A tyrosine sits at the edge of a leucine-rich helical surface on the target, the nucleotide exchange factor GrpE. The binder is a 64-residue miniprotein with two helices joined by a loop.

Target sequence: MKKSKGEKDEKECNQCVELKQKIALMEQQNQSLSQQLQDISQRNLYLLADFENYKRQMDKRLQSEIEHANEKLLRDLLTIVDDLERAITTIKNDDDRKGLLLVYNNLMNLLKKYEVQRIECLGKQIDPNLHEVLIQENSPKEEGVVLEEFQKGYTYKNRVLRYSKVKVSKHIDENKKDSCEKGE

Starting binder: NDDDSDEEREEQRRMLQQLFRPLSRQYEFLKSRMDDGEDNEEARELIKSLLEIMEKIAEQMRRL

In silico complex, binder last:
């Protein structure tokens, strides 16, 4: 009976084939899982980058909102400065006026510390980026020269908080001889 | 950077606190003179404006 050795060898070959197939399936599964891990890792990197970009955008918006809120508050404060200046000129009691002046000077020093600066405009040429013309007045002075300041202007960190409100020269020749030459 | 944003917020809060003090002292000074019976229309308007700006400063400090 020669069936035992031949069957045994065939049975062992079948077991080797089954084991090799199982190993190949496990290797395929391992490669598939490795690819899934790589894909998830790549998606994580994209999400992290998107999140960091979102954070940067939100920080920029917060900075801008804080600056705009402070600018509005500082602009409102300038009306207090105007009122203090008016009160100083109209109060007749010397002790009261000196008290107002001390607080006014302290306030102006704080504003300067925080980069709030007066726009100087009297006698200068009009600058539409800094001045608001309320009135033009006939004058022998150069066209567009600031004649009078009705309201002080201020800048904050090189931005205009409030334009200077001014009167400017509309130049006329004191010799009113030739209005017809304008038609040249 | 979150650390730079926190520093800017704290600097803004400090500025508002420093502005609040002289405004508060001005209010108290004018209020004392008004209580002594001095009638001054400009002082009344200034007191009202001071109260309004002090409330706005306090509100802004709470938001920071």
């Amino acid at each position: 009976m020669k069936k035992s050795k031949g069957e045994k060898d065939e049975k062992e070959c079948n077991q080797c084939v089954e084991l090799k197939q199982k190993i190949a399936l496990m290797e395929q599964q391992n490669q598939s899982l490795s690819q899934q891990l790589q894909d998830i890792s790549q998606r994580n990197l994209y999400l992290l980058a998107d999140f960091e970009n979102y954070k940067r955008q939100m920080d920029k918006r917060l900075q801008s909102e804080i600056e705009h809120a402070n600018e509005k508050l500082l602009r409102d404060l300038l009306t207090i400065v105007d009122d203090l200046e008016r009160a100083i000129t109209t109060i007749k009691n010397d002790d009261d006026r000196k008290g107002l002046l001390l607080v006014y000077n302290n306030l102006m020093n704080l504003l300067k510390k925080y980069e709030v600066q007066r726009i100087e405009c009297l006698g200068k040429q009009i600058d539409p980026n800094l001045h608001e013309v309320l009135i033009q007045e006939n004058s022998p002075k150069e066209e567009g020269v600031v004649l009078e300041e009705f309201q002080k202007g201020y800048t904050y960190k090189n931005r205009v908080l409030r334009y200077s409100k001014v009167k400017v020269s509309k130049h006329i020749d004191e010799n009113k001889k030739d209005s017809c030459e304008k038609g040249e | 950077n979150d650390d730079d944003s926190d520093e800017e917020r704290e600097e803004q809060r400090r500025m508002l606190q420093q502005l609040f003090r002289p405004l508060s002292r001005q209010y108290e000074f004018l209020k004392s003179r008004m209580d002594d019976g001095e009638d001054n229309e400009e002082a009344r308007e200034l007191i009202k404006s001071l109260l309004e700006i002090m409330e706005k400063i306090a509100e802004q400090m709470r938001r920071l």

All structures and binding outcomes here are computed predictions, not measurements. Each variant changes the parent sequence, the best binder so far. Residues belong to the binder unless marked as the target's.

## Variant 1

In helix 1, E8 touches target Q63 and L23 rests on target L77; in helix 2, E42 hydrogen-bonds to target T90. Are E8→L, L23→R and E42→D together beneficial, detrimental or neutral?

Prediction: Strongly detrimental, with no reliable pose. Putting a charge against a leucine is a plausible cause, though the three changes cannot be separated.

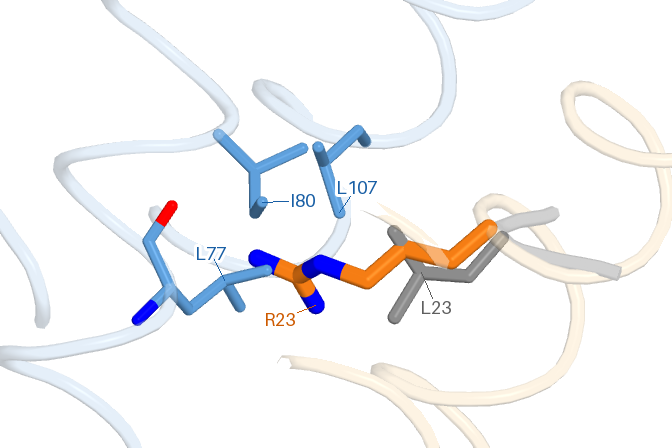
L23→R is overlaid on the parent's pose near target L77, I80 and L107, with the old side chain gray, the new one orange and target residues blue. The close-ups each come from a single predicted structure, whose polar contacts are dashed; the text follows the consensus of the predictions, so the two can differ.

## Variant 2

Along helix 1, Q12 hydrogen-bonds to target N70, while L16 and L19 meet target L73 and L77. How should Q12→D, L16→Q and L19→R rank against the parent sequence?

Prediction: Far below it, and the binder cannot be placed with confidence. Two polar replacements probably spoil the hydrophobic face.

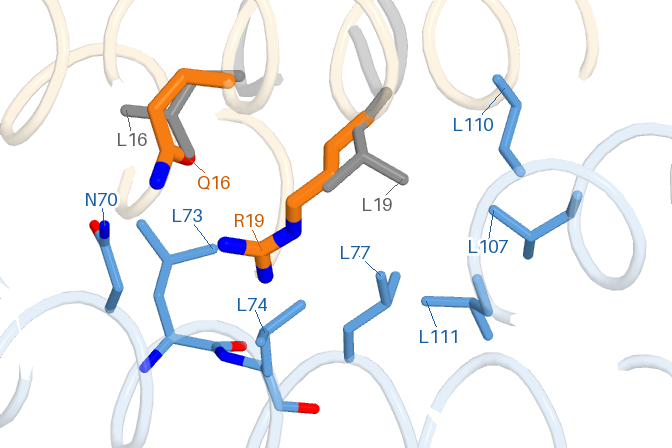
L19→R and L16→Q are overlaid on the parent's pose near target N70, L73 and L77.

## Variant 3

Q60, late in helix 2, lies against target L73. Is Q60→N favourable for binding?

Prediction: Yes, favourable, and it is carried forward. N60 only grazes target A69, N70 and L73, while S49 gains contact with target I80. The shorter amide may let the helix settle differently.

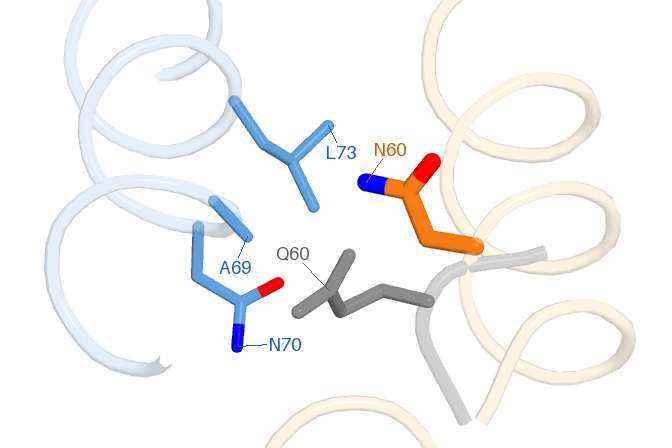
Q60→N is shown with target A69, N70 and L73.

## Variant 4

L23 rests on target L77. Which label fits L23→A: beneficial, detrimental or neutral?

Prediction: Highly detrimental, leaving no dependable pose. This lone change shows that L23 matters. Alanine is presumably too short to fill the space, and the earlier arginine too polar.

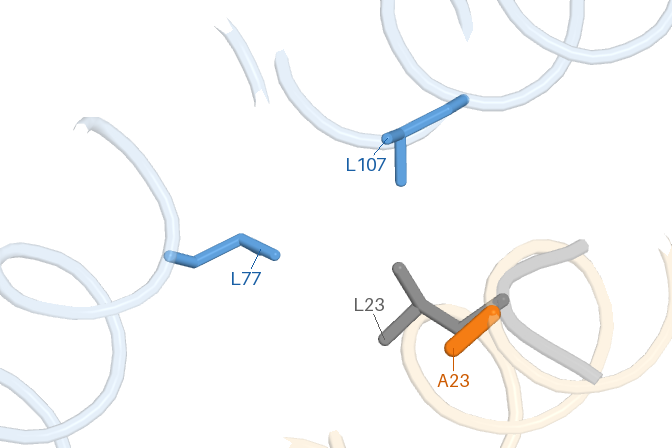
L23→A is overlaid on the parent's pose beside target L77 and L107.

## Variant 5

L19 contacts target L77 and L110, and F29, further along helix 1, covers target D96 and L100. Where does the variant with L19→Q and F29→L rank?

Prediction: Far below the parent sequence, without a trustworthy pose. An amide among leucines or the loss of the aromatic ring could be responsible.

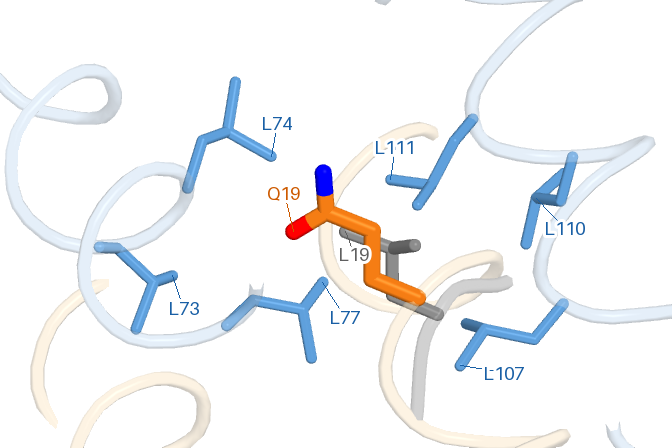
L19→Q is overlaid on the parent's pose among target L77, L107 and L110.

## Variant 6

E8 grazes target Q63, P22 meets target L107, and I53 in helix 2 nestles among target L73, D76, L77 and I80. Do E8→H, P22→V and I53→Q favour binding?

Prediction: No, they are very unfavourable, and no convincing complex forms. Making the well-packed position 53 polar is a likely contributor.

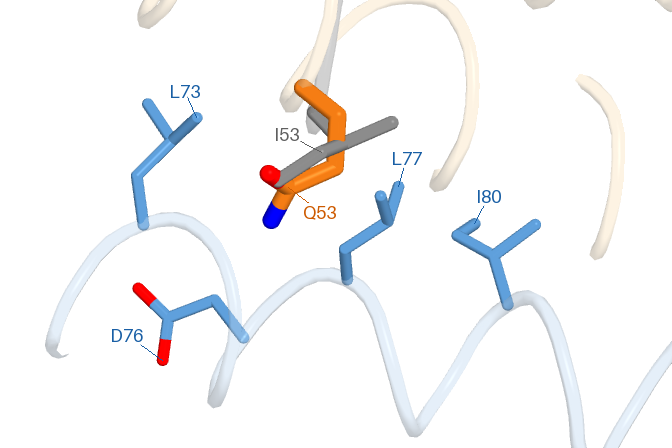
I53→Q is shown with target L73, D76, L77 and I80.

## Variant 7

At opposite ends of helix 1, S5 brushes target L62 and S32 has no lasting target contact. Are S5→V and S32→E beneficial, detrimental or neutral?

Prediction: Strongly beneficial, so both are kept. V5 packs against target L62 and Q63, E8 and E11 gain salt bridges to target K157, and E32 stays clear of the target. Valine's added hydrophobic contact is the likelier explanation, but neither change is tested alone.

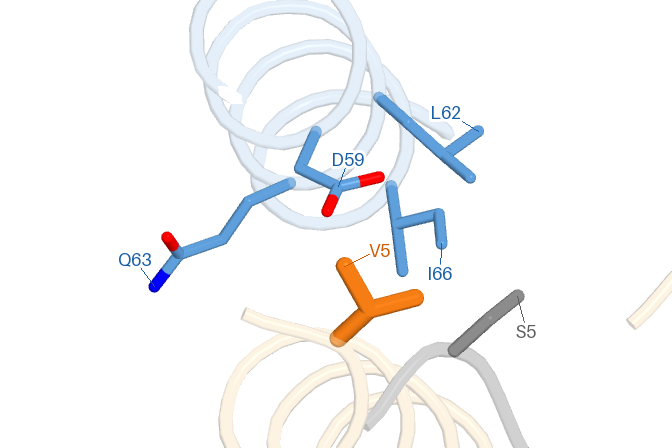
S5→V is shown with target D59, L62, Q63 and I66.

## Variant 8

D39, in the loop, makes no persistent contact with the target. How should D39→F rank?

Prediction: About level with the parent sequence, which stays. F39 reaches target I91 and D96, but the E11 salt bridge and L23's contact with target L107 disappear, perhaps offsetting that gain.

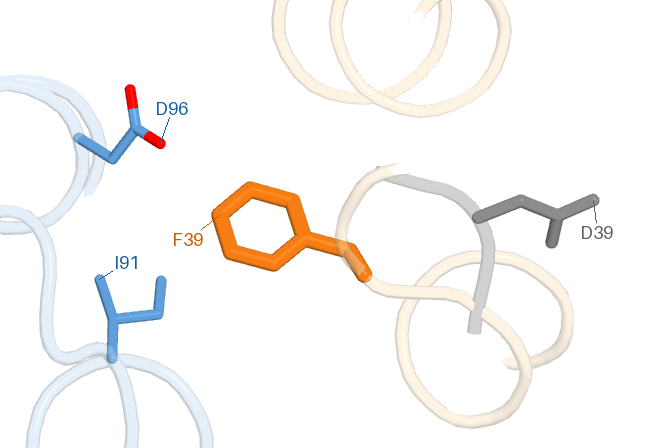
D39→F is shown near target I91 and D96, with the parent overlaid on the new pose.

## Variant 9

E8 pairs with target K157, L19 contacts target L77 and L111, and loop residue E38 lies near the like-charged target D96. Is combining E8→W, L19→F and E38→Y favourable?

Prediction: No, it is markedly unfavourable, with no credible pose. Phenylalanine may be too bulky for the leucine's slot, although tryptophan could also interfere.

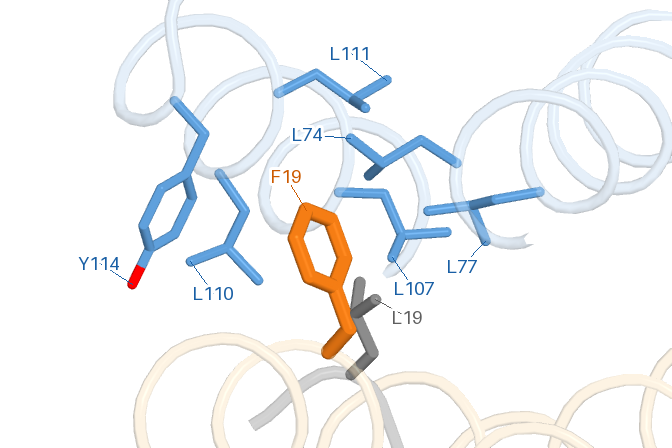
L19→F is shown among target L77, L107, L110 and L111.

## Variant 10

E42 now only skims target T90. Is E42→M beneficial, detrimental or neutral?

Prediction: Neutral, and it is not kept. M42 lies against target A87 and T90, while L19 loses target L111. Extra packing at this edge seems to add little.

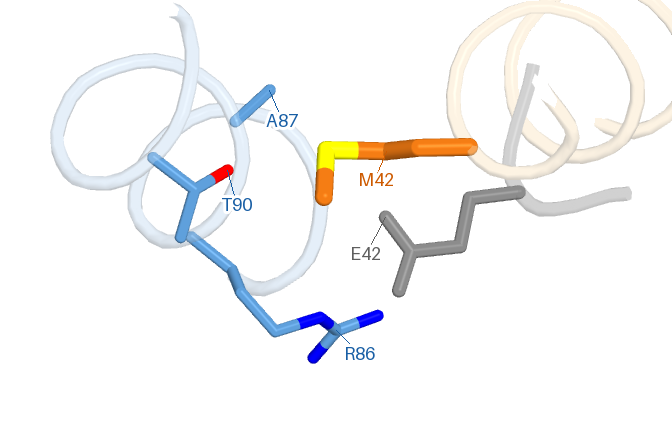
E42→M is shown with target R86, A87 and T90.

## Variant 11

Q18, in helix 1, touches target L110 and hydrogen-bonds to target K113 and Y114. Where does Q18→E rank?

Prediction: Roughly level, so the parent sequence stands. E18 keeps the packing and the bond to the tyrosine, and forms a salt bridge with target K113. The similarly shaped side chains apparently do the same job.

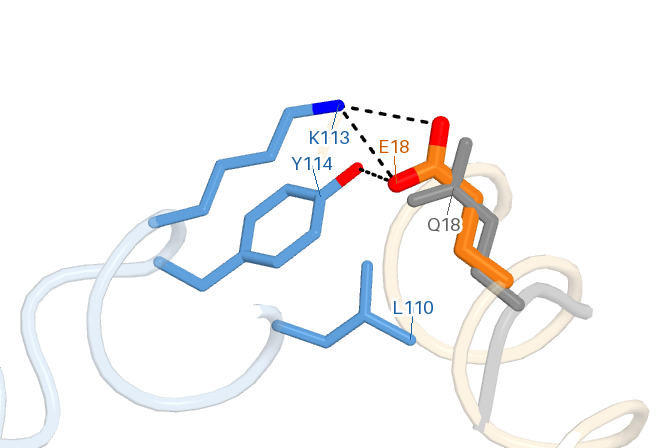
Q18→E is shown with target L110, K113 and Y114.

## Variant 12

Early in helix 1, D4 grazes target Q63, while E11 touches target Y114 and pairs with target K157. Are D4→S and E11→L favourable?

Prediction: Neither favourable nor harmful, and neither is kept. S4 still grazes the glutamine and L11 still meets the tyrosine, suggesting that the salt bridge is dispensable.

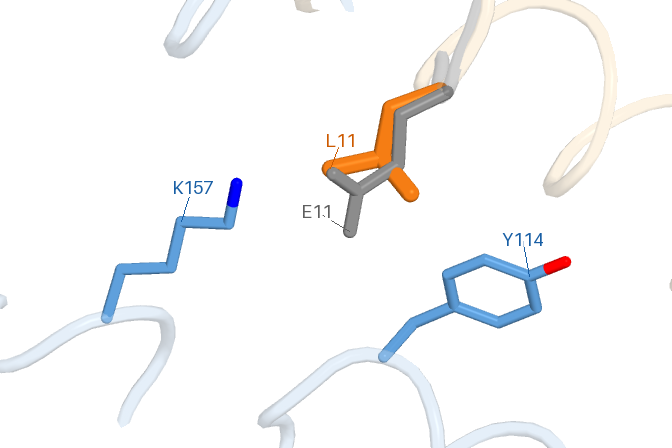
E11→L is shown with target Y114 and K157.

## Variant 13

D2 sits near the like-charged target D59, R25 brushes target V103, and I53 contacts target L73, D76, L77 and I80. Which label fits D2→G, R25→N and I53→A?

Prediction: Detrimental. G2 skims target D59, N25 loses contact, and A53 scarcely reaches the three hydrophobic residues. Thinner packing at position 53 is the probable cost, though it is not isolated.

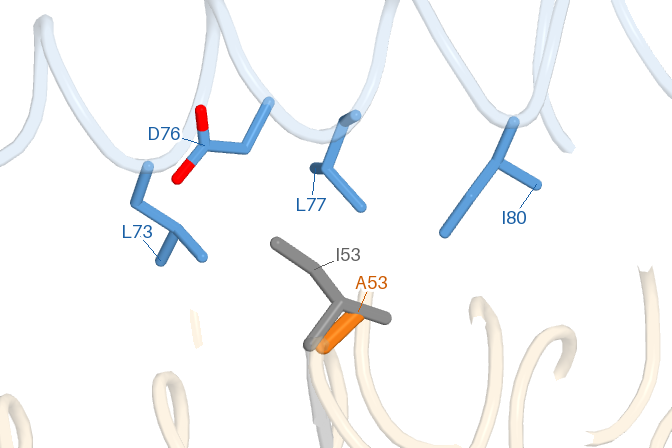
I53→A is shown with target L73, D76, L77 and I80.

## Variant 14

E38 lies close to target D96, another acid. How should E38→Y alone rank?

Prediction: About level with the parent sequence, and it is not adopted. Y38 only brushes target I91, so the repulsion it removes seems minor. This points to position 8 or 19 for the outcome of variant 9.

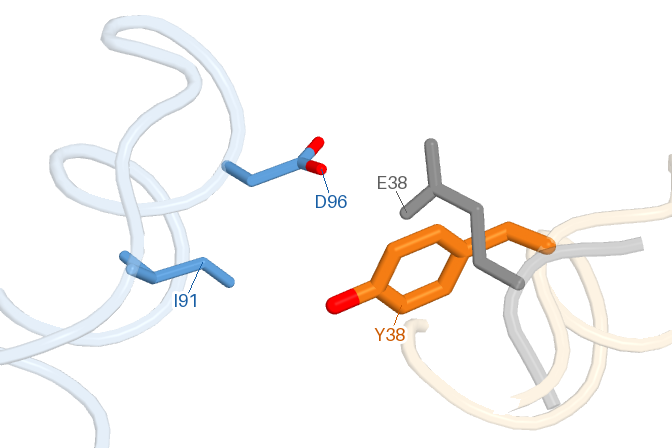
E38→Y is shown with target I91 and D96.

## Variant 15

E8 touches target I66 and the like-charged E67, and pairs with target K157. Is E8→R favourable?

Prediction: Neutral, so E8 stays. R8 lies along target Q63 and I66, without the salt bridge. Tolerance of a charge reversal suggests that the earlier losses involving position 8 owe more to the accompanying changes.

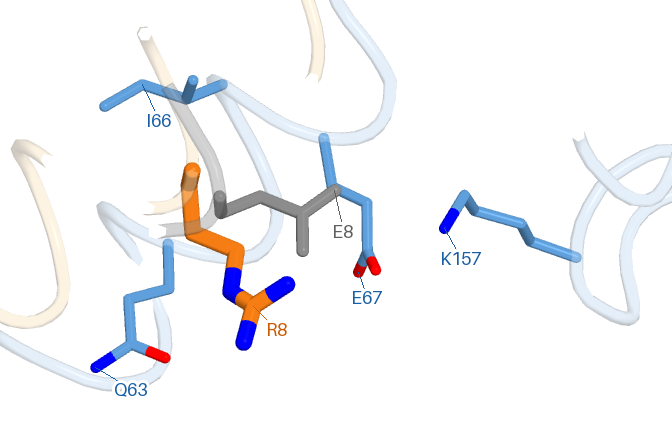
E8→R is shown with target Q63, I66, E67 and K157.

## Variant 16

In helix 1, P22 meets target L107 and L110, and R25 grazes target V103. Q26 contacts target L84 and V103 and hydrogen-bonds to the backbone of target L100. Are P22→A, R25→E and Q26→I beneficial, detrimental or neutral?

Prediction: Beneficial, and all three are kept. A22 retains target L107, E25 skims target V103 and N106, and I26 packs against target L84, V103 and L107. Isoleucine plausibly suits this hydrophobic patch, and removing proline may steady the helix, but the credit cannot be divided.

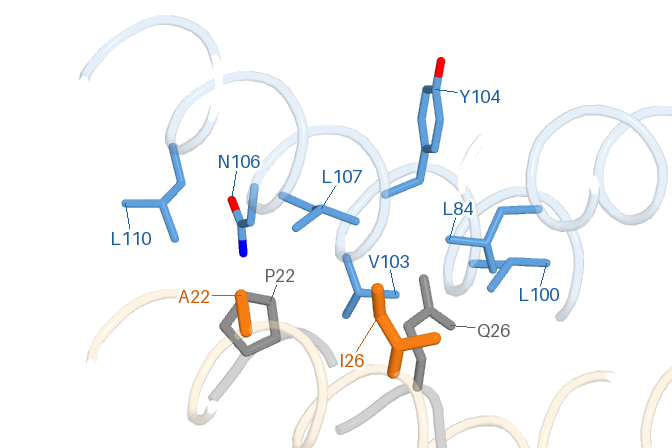
Q26→I and P22→A are shown with target L84, V103, L107 and L110.

## What the target asks for

Variant 16 is the best overall, carrying S5→V, P22→A, R25→E, Q26→I, S32→E and Q60→N. It has a confidently modelled interface and is predicted to bind far better than the starting binder.

Final binder: NDDDVDEEREEQRRMLQQLFRALSEIYEFLKERMDDGEDNEEARELIKSLLEIMEKIAENMRRL

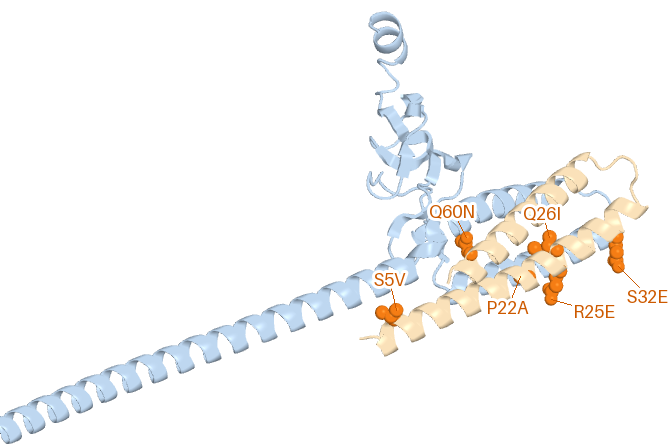
The final complex shows the target in pale blue, the binder in pale orange and the changed side chains as orange spheres.

The predictions favor a hydrophobic core of L19, L23, I26 and I53 against target L73, L77, I80, L84, V103, L107 and L110. The evidence is clearest for L23; the others are only changed in combination. Valine at 5, beside target L62, and the short amide N60, which ends up hydrogen-bonded to target N70, are also favored.

At the rim, glutamine or glutamate at 18 suits target K113 and Y114, while new salt bridges or extra packing from positions 18, 39 and 42 bring no clear predicted gain. Avoid polar or charged side chains in the core, alanine at 23 or 53, and probably an aromatic ring at 19.